# Mutating a nanobody against a MarR family regulator

The surface this nanobody covers on its target, a MarR family transcriptional regulator, is made mostly of loops. One stretch is rich in aromatic side chains, another carries several glutamates and a lysine, and nearby helices add more charged residues.

Target sequence: MIVLSKRERETLREISKWSCFYAHWQPKTRAKLEKMNLVANVEPEGKAENYQLTKKGRELLKQLTDAGAYS

Starting nanobody: DVQLVESGGGLVQPGGSLRLSCAASGFTSRILAMSWFRQAPGKEREFIGAIDWSDGSTYYADSEKGRFTISRDNSKNTLYLQMNSLRPEDTAVYYCAAIARRSSYSRGLTEYWGQGTLVTVSS

Computed backbone of the complex, before any changes:
């Protein structure tokens, strides 16, 4: 069971909006989401890490959105 | 060569305002995002906010209290930070960063940094 704080669920949604979400923009919250396998680095070839939602993260975002968590 | 050059730093009294600029040059591929960080003496670097270079959407760190505004001028390839209601705790070196690919053919992202500009808030 995954329970997100307000900061965590807002950060999850924010990451979903960006084509590039750099690791240092929200390092603590991003690391928490990464530990839950909700986001991952998709740029292994670069020196800068780019975080995007995993499949699990997209599914949770949809569930939260459908439940009105971002209204 | 890629360069980020910050300017606009200086000494300002509490309650004052400053506008920082960061001029970007020498990029051979599209800049994806630009951002501001700061580092006070003895503290870790702190993210302030970022702007998507394609559509101008902004994102600010949770700790930011609405006194700072990020904007850009695409015609000058320049990032701005408007700082209002400055306080002594805002004293720091302010850094501009850009995220871009090394080339238009590369998937790899690279982070580019400026040299920093010092902002001192003191009466």
């Amino acid at each position: 069971m995954i329970v997100l704080s307000k900061r965590e669920r807002e950060t999850l949604r924010e990451i979903s909006k960006w084509s590039c979400f750099y690791a240092h923009w929200q390092p603590k919250t991003r690391a928490k989401l990464e530990k839950m396998n909700l986001v991952a680095n998709v740029e292994p070839e670069g020196k800068a890490e780019n975080y995007q939602l995993t499949k699990k993260g997209r599914e949770l975002l949809k569930q939260l959105t459908d439940a009105g968590a971002y209204s | 060569d890629v360069q980020l050059v910050e300017s606009g730093g200086g000494l300002v009294q509490p309650g004052g305002s400053l506008r920082l600029s960061c001029a970007a040059s020498g990029f051979t591929s599209r800049i994806l995002a630009m951002s501001w960080f700061r580092q006070a003496p003895g503290k870790e670097r702190e993210f302030i906010g970022a702007i998507d270079w394609s559509d101008g959407s902004t994102y600010y760190a949770d700790s930011e209290k609405g006194r700072f505004t990020i904007s850009r001028d695409n015609s000058k390839n320049t990032l701005y930070l408007q700082m209002n209601s400055l306080r002594p705790e805002d004293t720091a070196v302010y850094y501009c960063a850009a995220i871009a690919r090394r080339s238009s053919y590369s998937r790899g992202l690279t982070e580019y940094w400026g040299q920093g500009t010092l902002v001192t808030v003191s009466s």

Residues are numbered sequentially along each chain, without an antibody numbering scheme. All structures and effects described here are computed predictions, plausible but not verified by experiment.

In the starting design, the nanobody's CDR1, CDR2 and framework meet the target's aromatic loop, which runs from Trp18 to Gln26. CDR3 reaches both that loop and the acidic one, from Glu43 to Asn50. Each step mutates the template, meaning the best design so far.

## Step 1: R107Y

R107Y leaves computed binding about where it was. Arg107 in CDR3 only grazes the target's Glu43 and Glu45, and tyrosine does the same. Although arginine seems a natural partner for glutamates, its charge apparently contributes little here. The mutation is not kept.

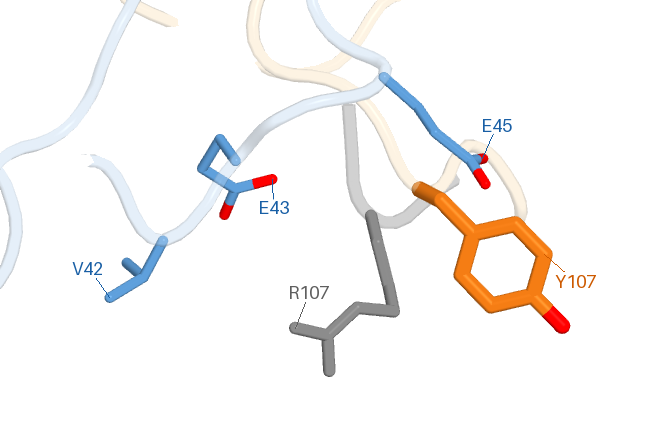
R107Y, with the old side chain in gray, the new one in orange, and target residues Val42, Glu43 and Glu45 in blue. Throughout, dashed lines are the polar contacts of just the one model drawn; the text counts only contacts that most of the models share.

## Step 2: Y59S

With Y59S, computed binding holds roughly steady. Tyr59 in CDR2 lies against the target's Glu14, Trp18, Phe21, Trp25 and Gln26, hydrogen-bonding to the last. Serine retains the Trp18 contact and hydrogen-bonds to Glu14 instead. Meanwhile, binder Asp52 gains a hydrogen bond to the backbone of target Ser19, and binder Ile99 reaches target Trp25. These gains may offset the missing ring. The template keeps tyrosine.

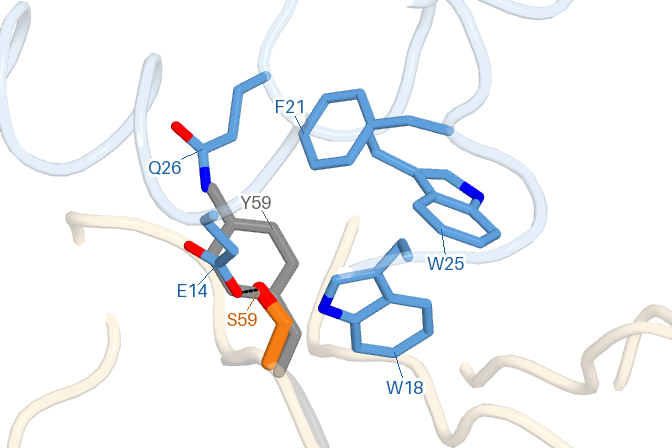
Y59S beside target Glu14, Trp18, Phe21, Trp25 and Gln26.

## Step 3: A33Y+D52T

Computed binding goes down with A33Y+D52T. In the template, Ala33 in CDR1 rests on target Trp25, and Asp52 in CDR2 on target Trp18. The variant cannot be placed reliably on the target. Tyrosine may be too large for the alanine's space, but either mutation could be responsible.

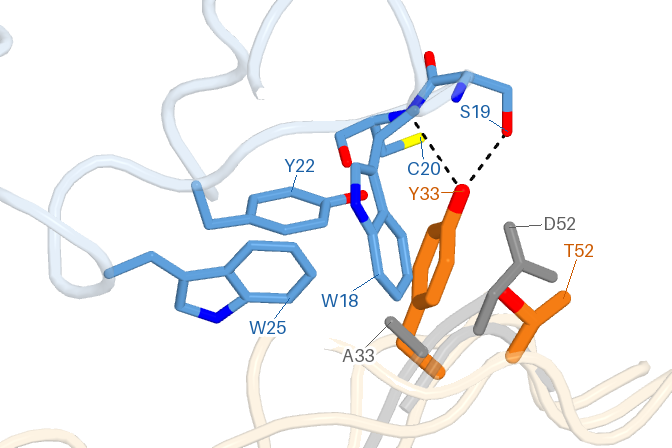
A33Y+D52T with target Trp18, Ser19, Cys20, Tyr22 and Trp25.

## Step 4: A50L

A50L sends computed binding down. The methyl group of Ala50 in CDR2 fits against the target's Trp18 and Trp25. Leucine is chemically suited to aromatic neighbors, so crowding is the likelier problem, though the modelled complex is too uncertain to show it.

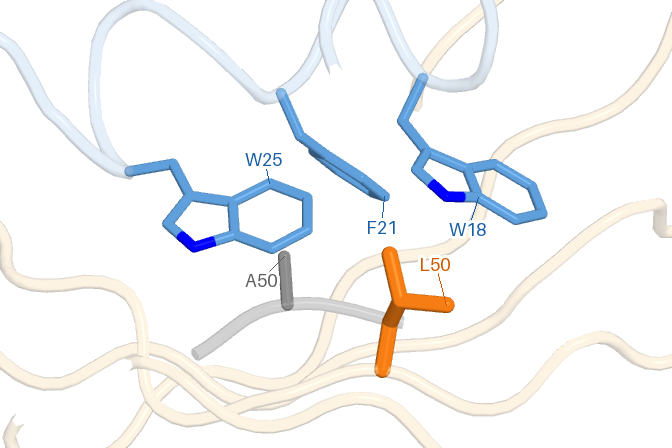
A50L next to target Trp18, Phe21 and Trp25.

## Step 5: S57R

S57R makes little difference to computed binding. Ser57 in CDR2 skims target Trp18, whereas arginine lies against it. In CDR3, Leu109 gains contact with target Tyr22, Glu111 leaves that tyrosine to hydrogen-bond with target His24, and Ile99 loses target Cys20. Gains and losses seem to cancel, and the template is unchanged.

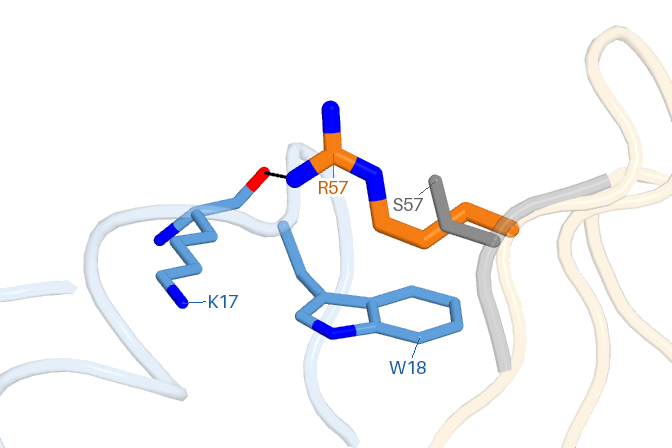
S57R alongside target Lys17 and Trp18.

## Step 6: S35L+G108H

When S35L+G108H is introduced, computed binding goes down. Ser35 in CDR1 makes only glancing contact with target Trp25, as does Gly108 in CDR3 with target Glu43, Glu45 and Gly46. No dependable arrangement emerges for the variant. Leucine might crowd the tryptophan, or the loop might need glycine's flexibility.

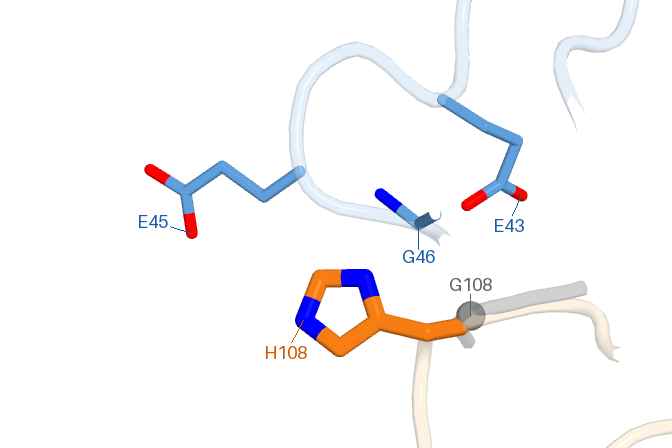
G108H near target Glu43, Glu45 and Gly46.

## Step 7: A50V+E111F

Computed binding stays about level with A50V+E111F. Val50 maintains alanine's contacts with target Trp18 and Trp25. In CDR3, Phe111 gives up glutamate's hydrogen bond to target Tyr22 but still touches that ring and adds target Ala48. Binder Ile99 gains contact with Trp25 as binder Ala33 loses it, and framework Phe37 parts from target His24. This looks like an even trade, and neither mutation is kept.

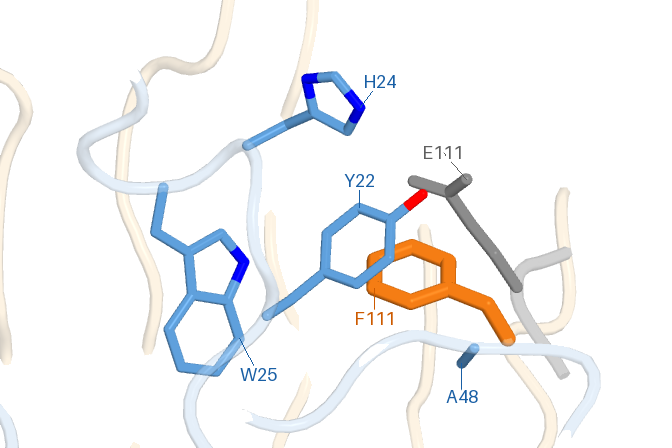
E111F with target Tyr22, His24, Trp25 and Ala48.

## Step 8: E111D

With E111D, computed binding goes up sharply. Aspartate preserves glutamate's charge, along with its hydrogen bond and packing with target Tyr22, and adds contact with target Ala48. The framework's Phe37 and Trp113 now also meet Tyr22, while binder Ser35 gains a hydrogen bond to target Trp25.

A side chain shorter by one methylene plausibly lets the surrounding surfaces settle closer together. This design becomes the template.

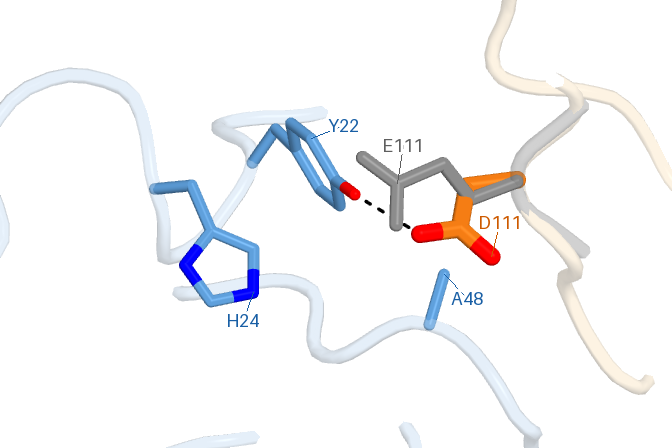
E111D beside target Tyr22, His24 and Ala48.

## Step 9: Y59A

Y59A takes computed binding far down. It removes the ring that spans target Glu14, Trp18, Phe21, Trp25 and Gln26, and the nanobody's placement becomes uncertain. Serine was tolerated here on the earlier template, so size alone is an unlikely explanation. Alanine may fail because it offers neither broad packing nor a hydroxyl for hydrogen bonding.

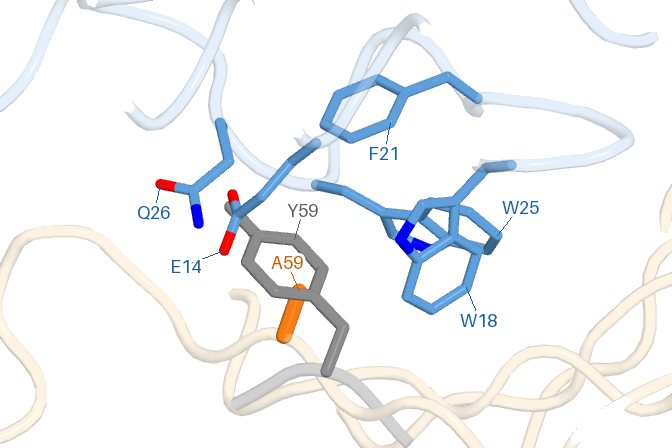
Y59A among target Glu14, Trp18, Phe21, Trp25 and Gln26.

## Step 10: D52W

Computed binding goes down after D52W. Where aspartate touches target Trp18, tryptophan reaches both Trp18 and Trp25, and binder Ser57 also gains contact with Trp18. However, binder Tyr59 loses Trp18, and binder Ile99 loses target Cys20. The large ring appears to make its contacts at its neighbors' expense.

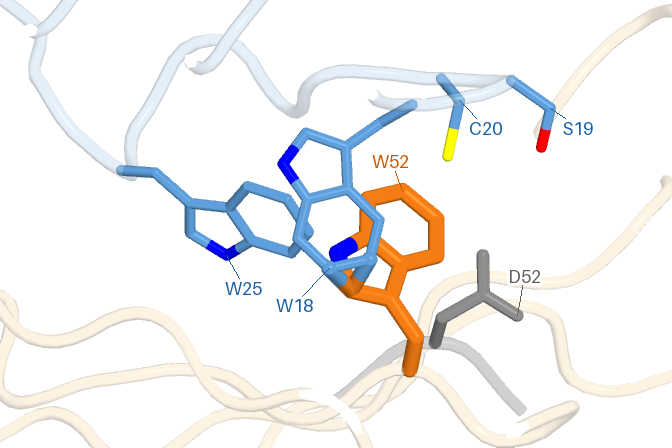
D52W with target Trp18, Ser19, Cys20 and Trp25.

## Step 11: T110S

T110S brings computed binding down. Both threonine and serine at this CDR3 position merely brush target Lys47 and Ala48, so the contacts do not explain the result. Threonine's branched side chain might help shape the loop.

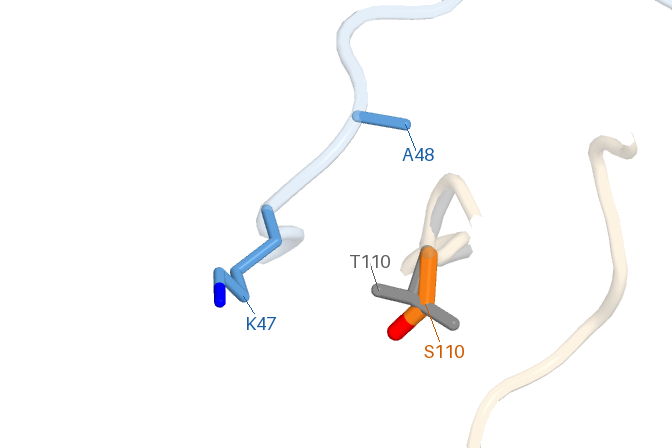
T110S near target Lys47 and Ala48.

## Step 12: A50Q

With A50Q, computed binding goes down steeply. Ala50 sits against target Trp25 in this template, and the glutamine variant yields no trustworthy complex. Leucine also lost ground, while valine was tolerated alongside E111F. The pattern suggests room for only a compact side chain, with a polar amide perhaps especially costly to bury.

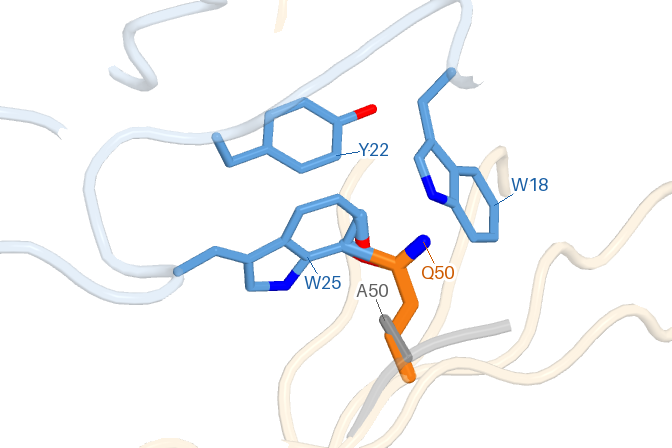
A50Q beside target Trp18, Tyr22 and Trp25.

## Step 13: I51H

I51H drives computed binding a long way down. Neither isoleucine nor histidine at this CDR2 position has much contact with target Trp18. The losses come elsewhere: binder Phe37 and Trp113 leave target Tyr22, and binder Asp111 leaves target Ala48, undoing much of the packing gained with E111D. This isoleucine usually faces a nanobody's core, so a polar ring may distort the scaffold beneath the interface.

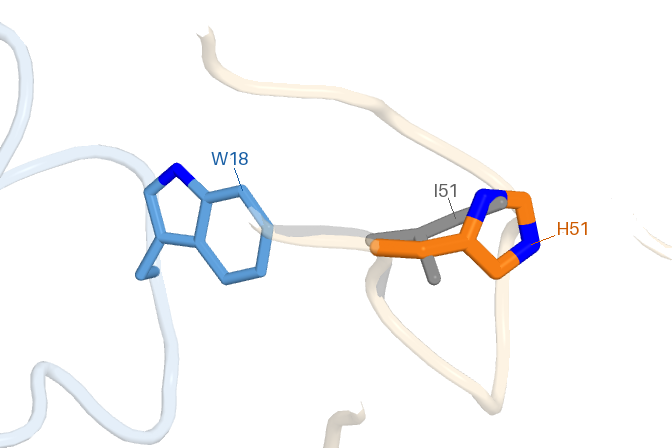
I51H and target Trp18.

## Step 14: S35T

Computed binding moves down with S35T. Serine both hydrogen-bonds to target Trp25 and nestles against it, while threonine keeps only the hydrogen bond. Its extra methyl group may prevent a close fit.

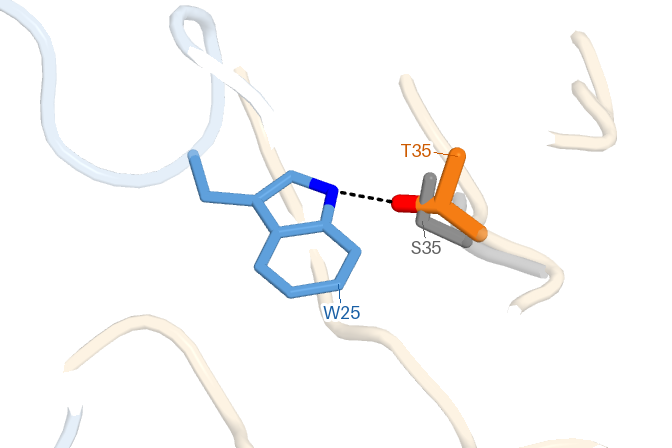
S35T next to target Trp25.

## Step 15: A33M+L109W

For A33M+L109W, computed binding goes down by a wide margin. In the template, Ala33 meets target Trp25, while Leu109 lies against target Glu43 and Asn50 and forms backbone-to-backbone hydrogen bonds with target Lys47 and Ala48. The variant's position is unresolved. Added bulk could disrupt either site, and the pair does not reveal which.

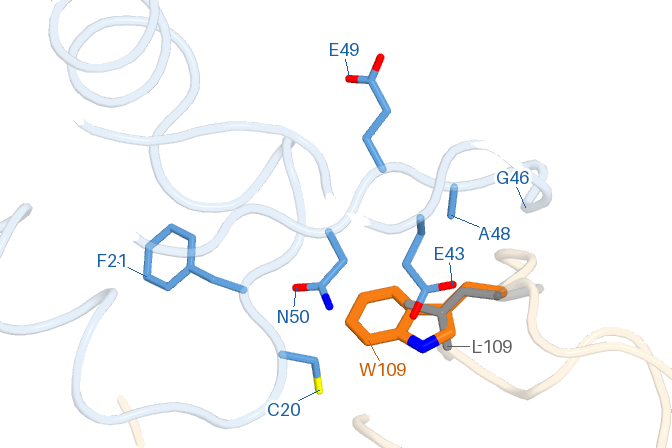
L109W with nearby target residues, including Cys20, Glu43, Ala48 and Asn50.

## Step 16: S35V+D52W

S35V+D52W pushes computed binding far down. Valine lacks the hydroxyl that Ser35 offers target Trp25, and tryptophan replaces the small Asp52 beside target Trp18. The new contacts cannot be read with confidence. Since D52W alone costs less on the same template, S35V probably adds to the damage.

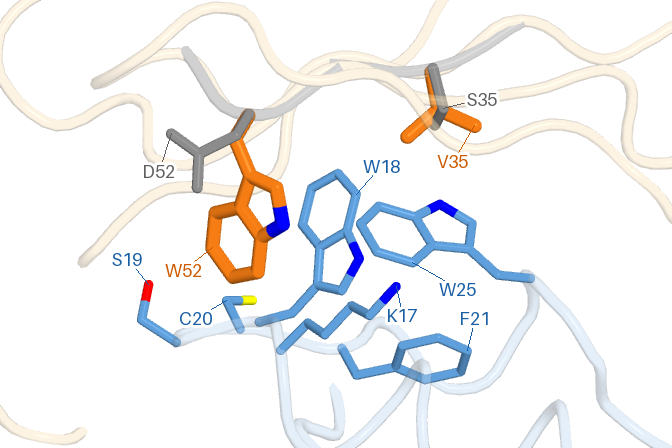
S35V+D52W laid onto the earlier design's pose, with target residues including Trp18, Cys20, Phe21 and Trp25.

## Step 17: D52N+I99V

Computed binding goes up greatly with D52N+I99V. Asn52 touches target Trp18 as aspartate did, and Val99 in CDR3 retains isoleucine's contacts with target Cys20 and Tyr22. The gains lie elsewhere: binder Leu109 reaches Cys20, and binder Trp113 forms a hydrogen bond to Tyr22.

A neutral amide may suit the tryptophan's surface better than a negative charge, and the smaller valine may let its neighbors approach more closely. Neither mutation is tested alone, so the credit belongs to the pair. Both are carried forward.

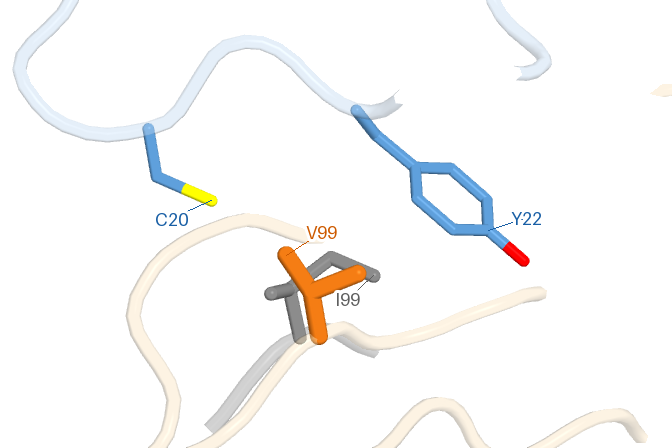
I99V beside target Cys20 and Tyr22.

## The final design: D52N+I99V+E111D

The best design overall carries three conservative mutations, and its predicted binding is far better than that of the starting nanobody. Its interface is modelled with confidence.

Final sequence: DVQLVESGGGLVQPGGSLRLSCAASGFTSRILAMSWFRQAPGKEREFIGAINWSDGSTYYADSEKGRFTISRDNSKNTLYLQMNSLRPEDTAVYYCAAVARRSSYSRGLTDYWGQGTLVTVSS

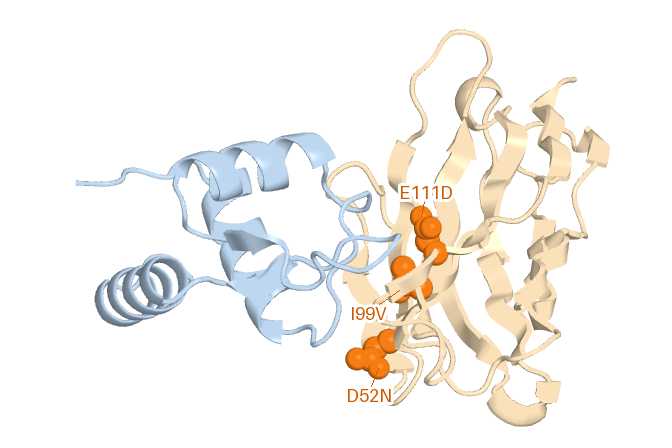
The whole final complex, with the target in pale blue, the binder in pale orange, and the side chains changed by D52N+I99V+E111D as orange spheres.

## What this target wants from a binder

The predictions favor a close fit around the target's aromatic loop. Target Trp25 is surrounded by the binder's small Ala33, Ser35 and Ala50 and its aromatic Phe37, Phe47 and Tyr59. Position 35 does best with serine and position 50 with a compact nonpolar residue, while position 59 seems to need a broad ring or a hydrogen-bonding group.

At target Tyr22, the favored partner is a short, hydrogen-bonding aspartate at binder position 111, supported by framework Phe37 and Trp113. Neutral Asn52 against target Trp18 and compact Val99 against target Cys20 and Tyr22 are favored together. Binder Leu109 holds the acidic loop through packing and backbone hydrogen bonds, and salt bridges join binder Arg101 to target Glu43 and binder Asp62 to target Arg7.

The predictions argue against long side chains at binder position 50, tryptophan at 52, alanine at 59 and, less certainly, added bulk at 33 or 109. They also favor keeping Ile51 and Thr110, which hardly touch the target. On this surface, small adjustments of length and charge do more for predicted binding than larger side chains do.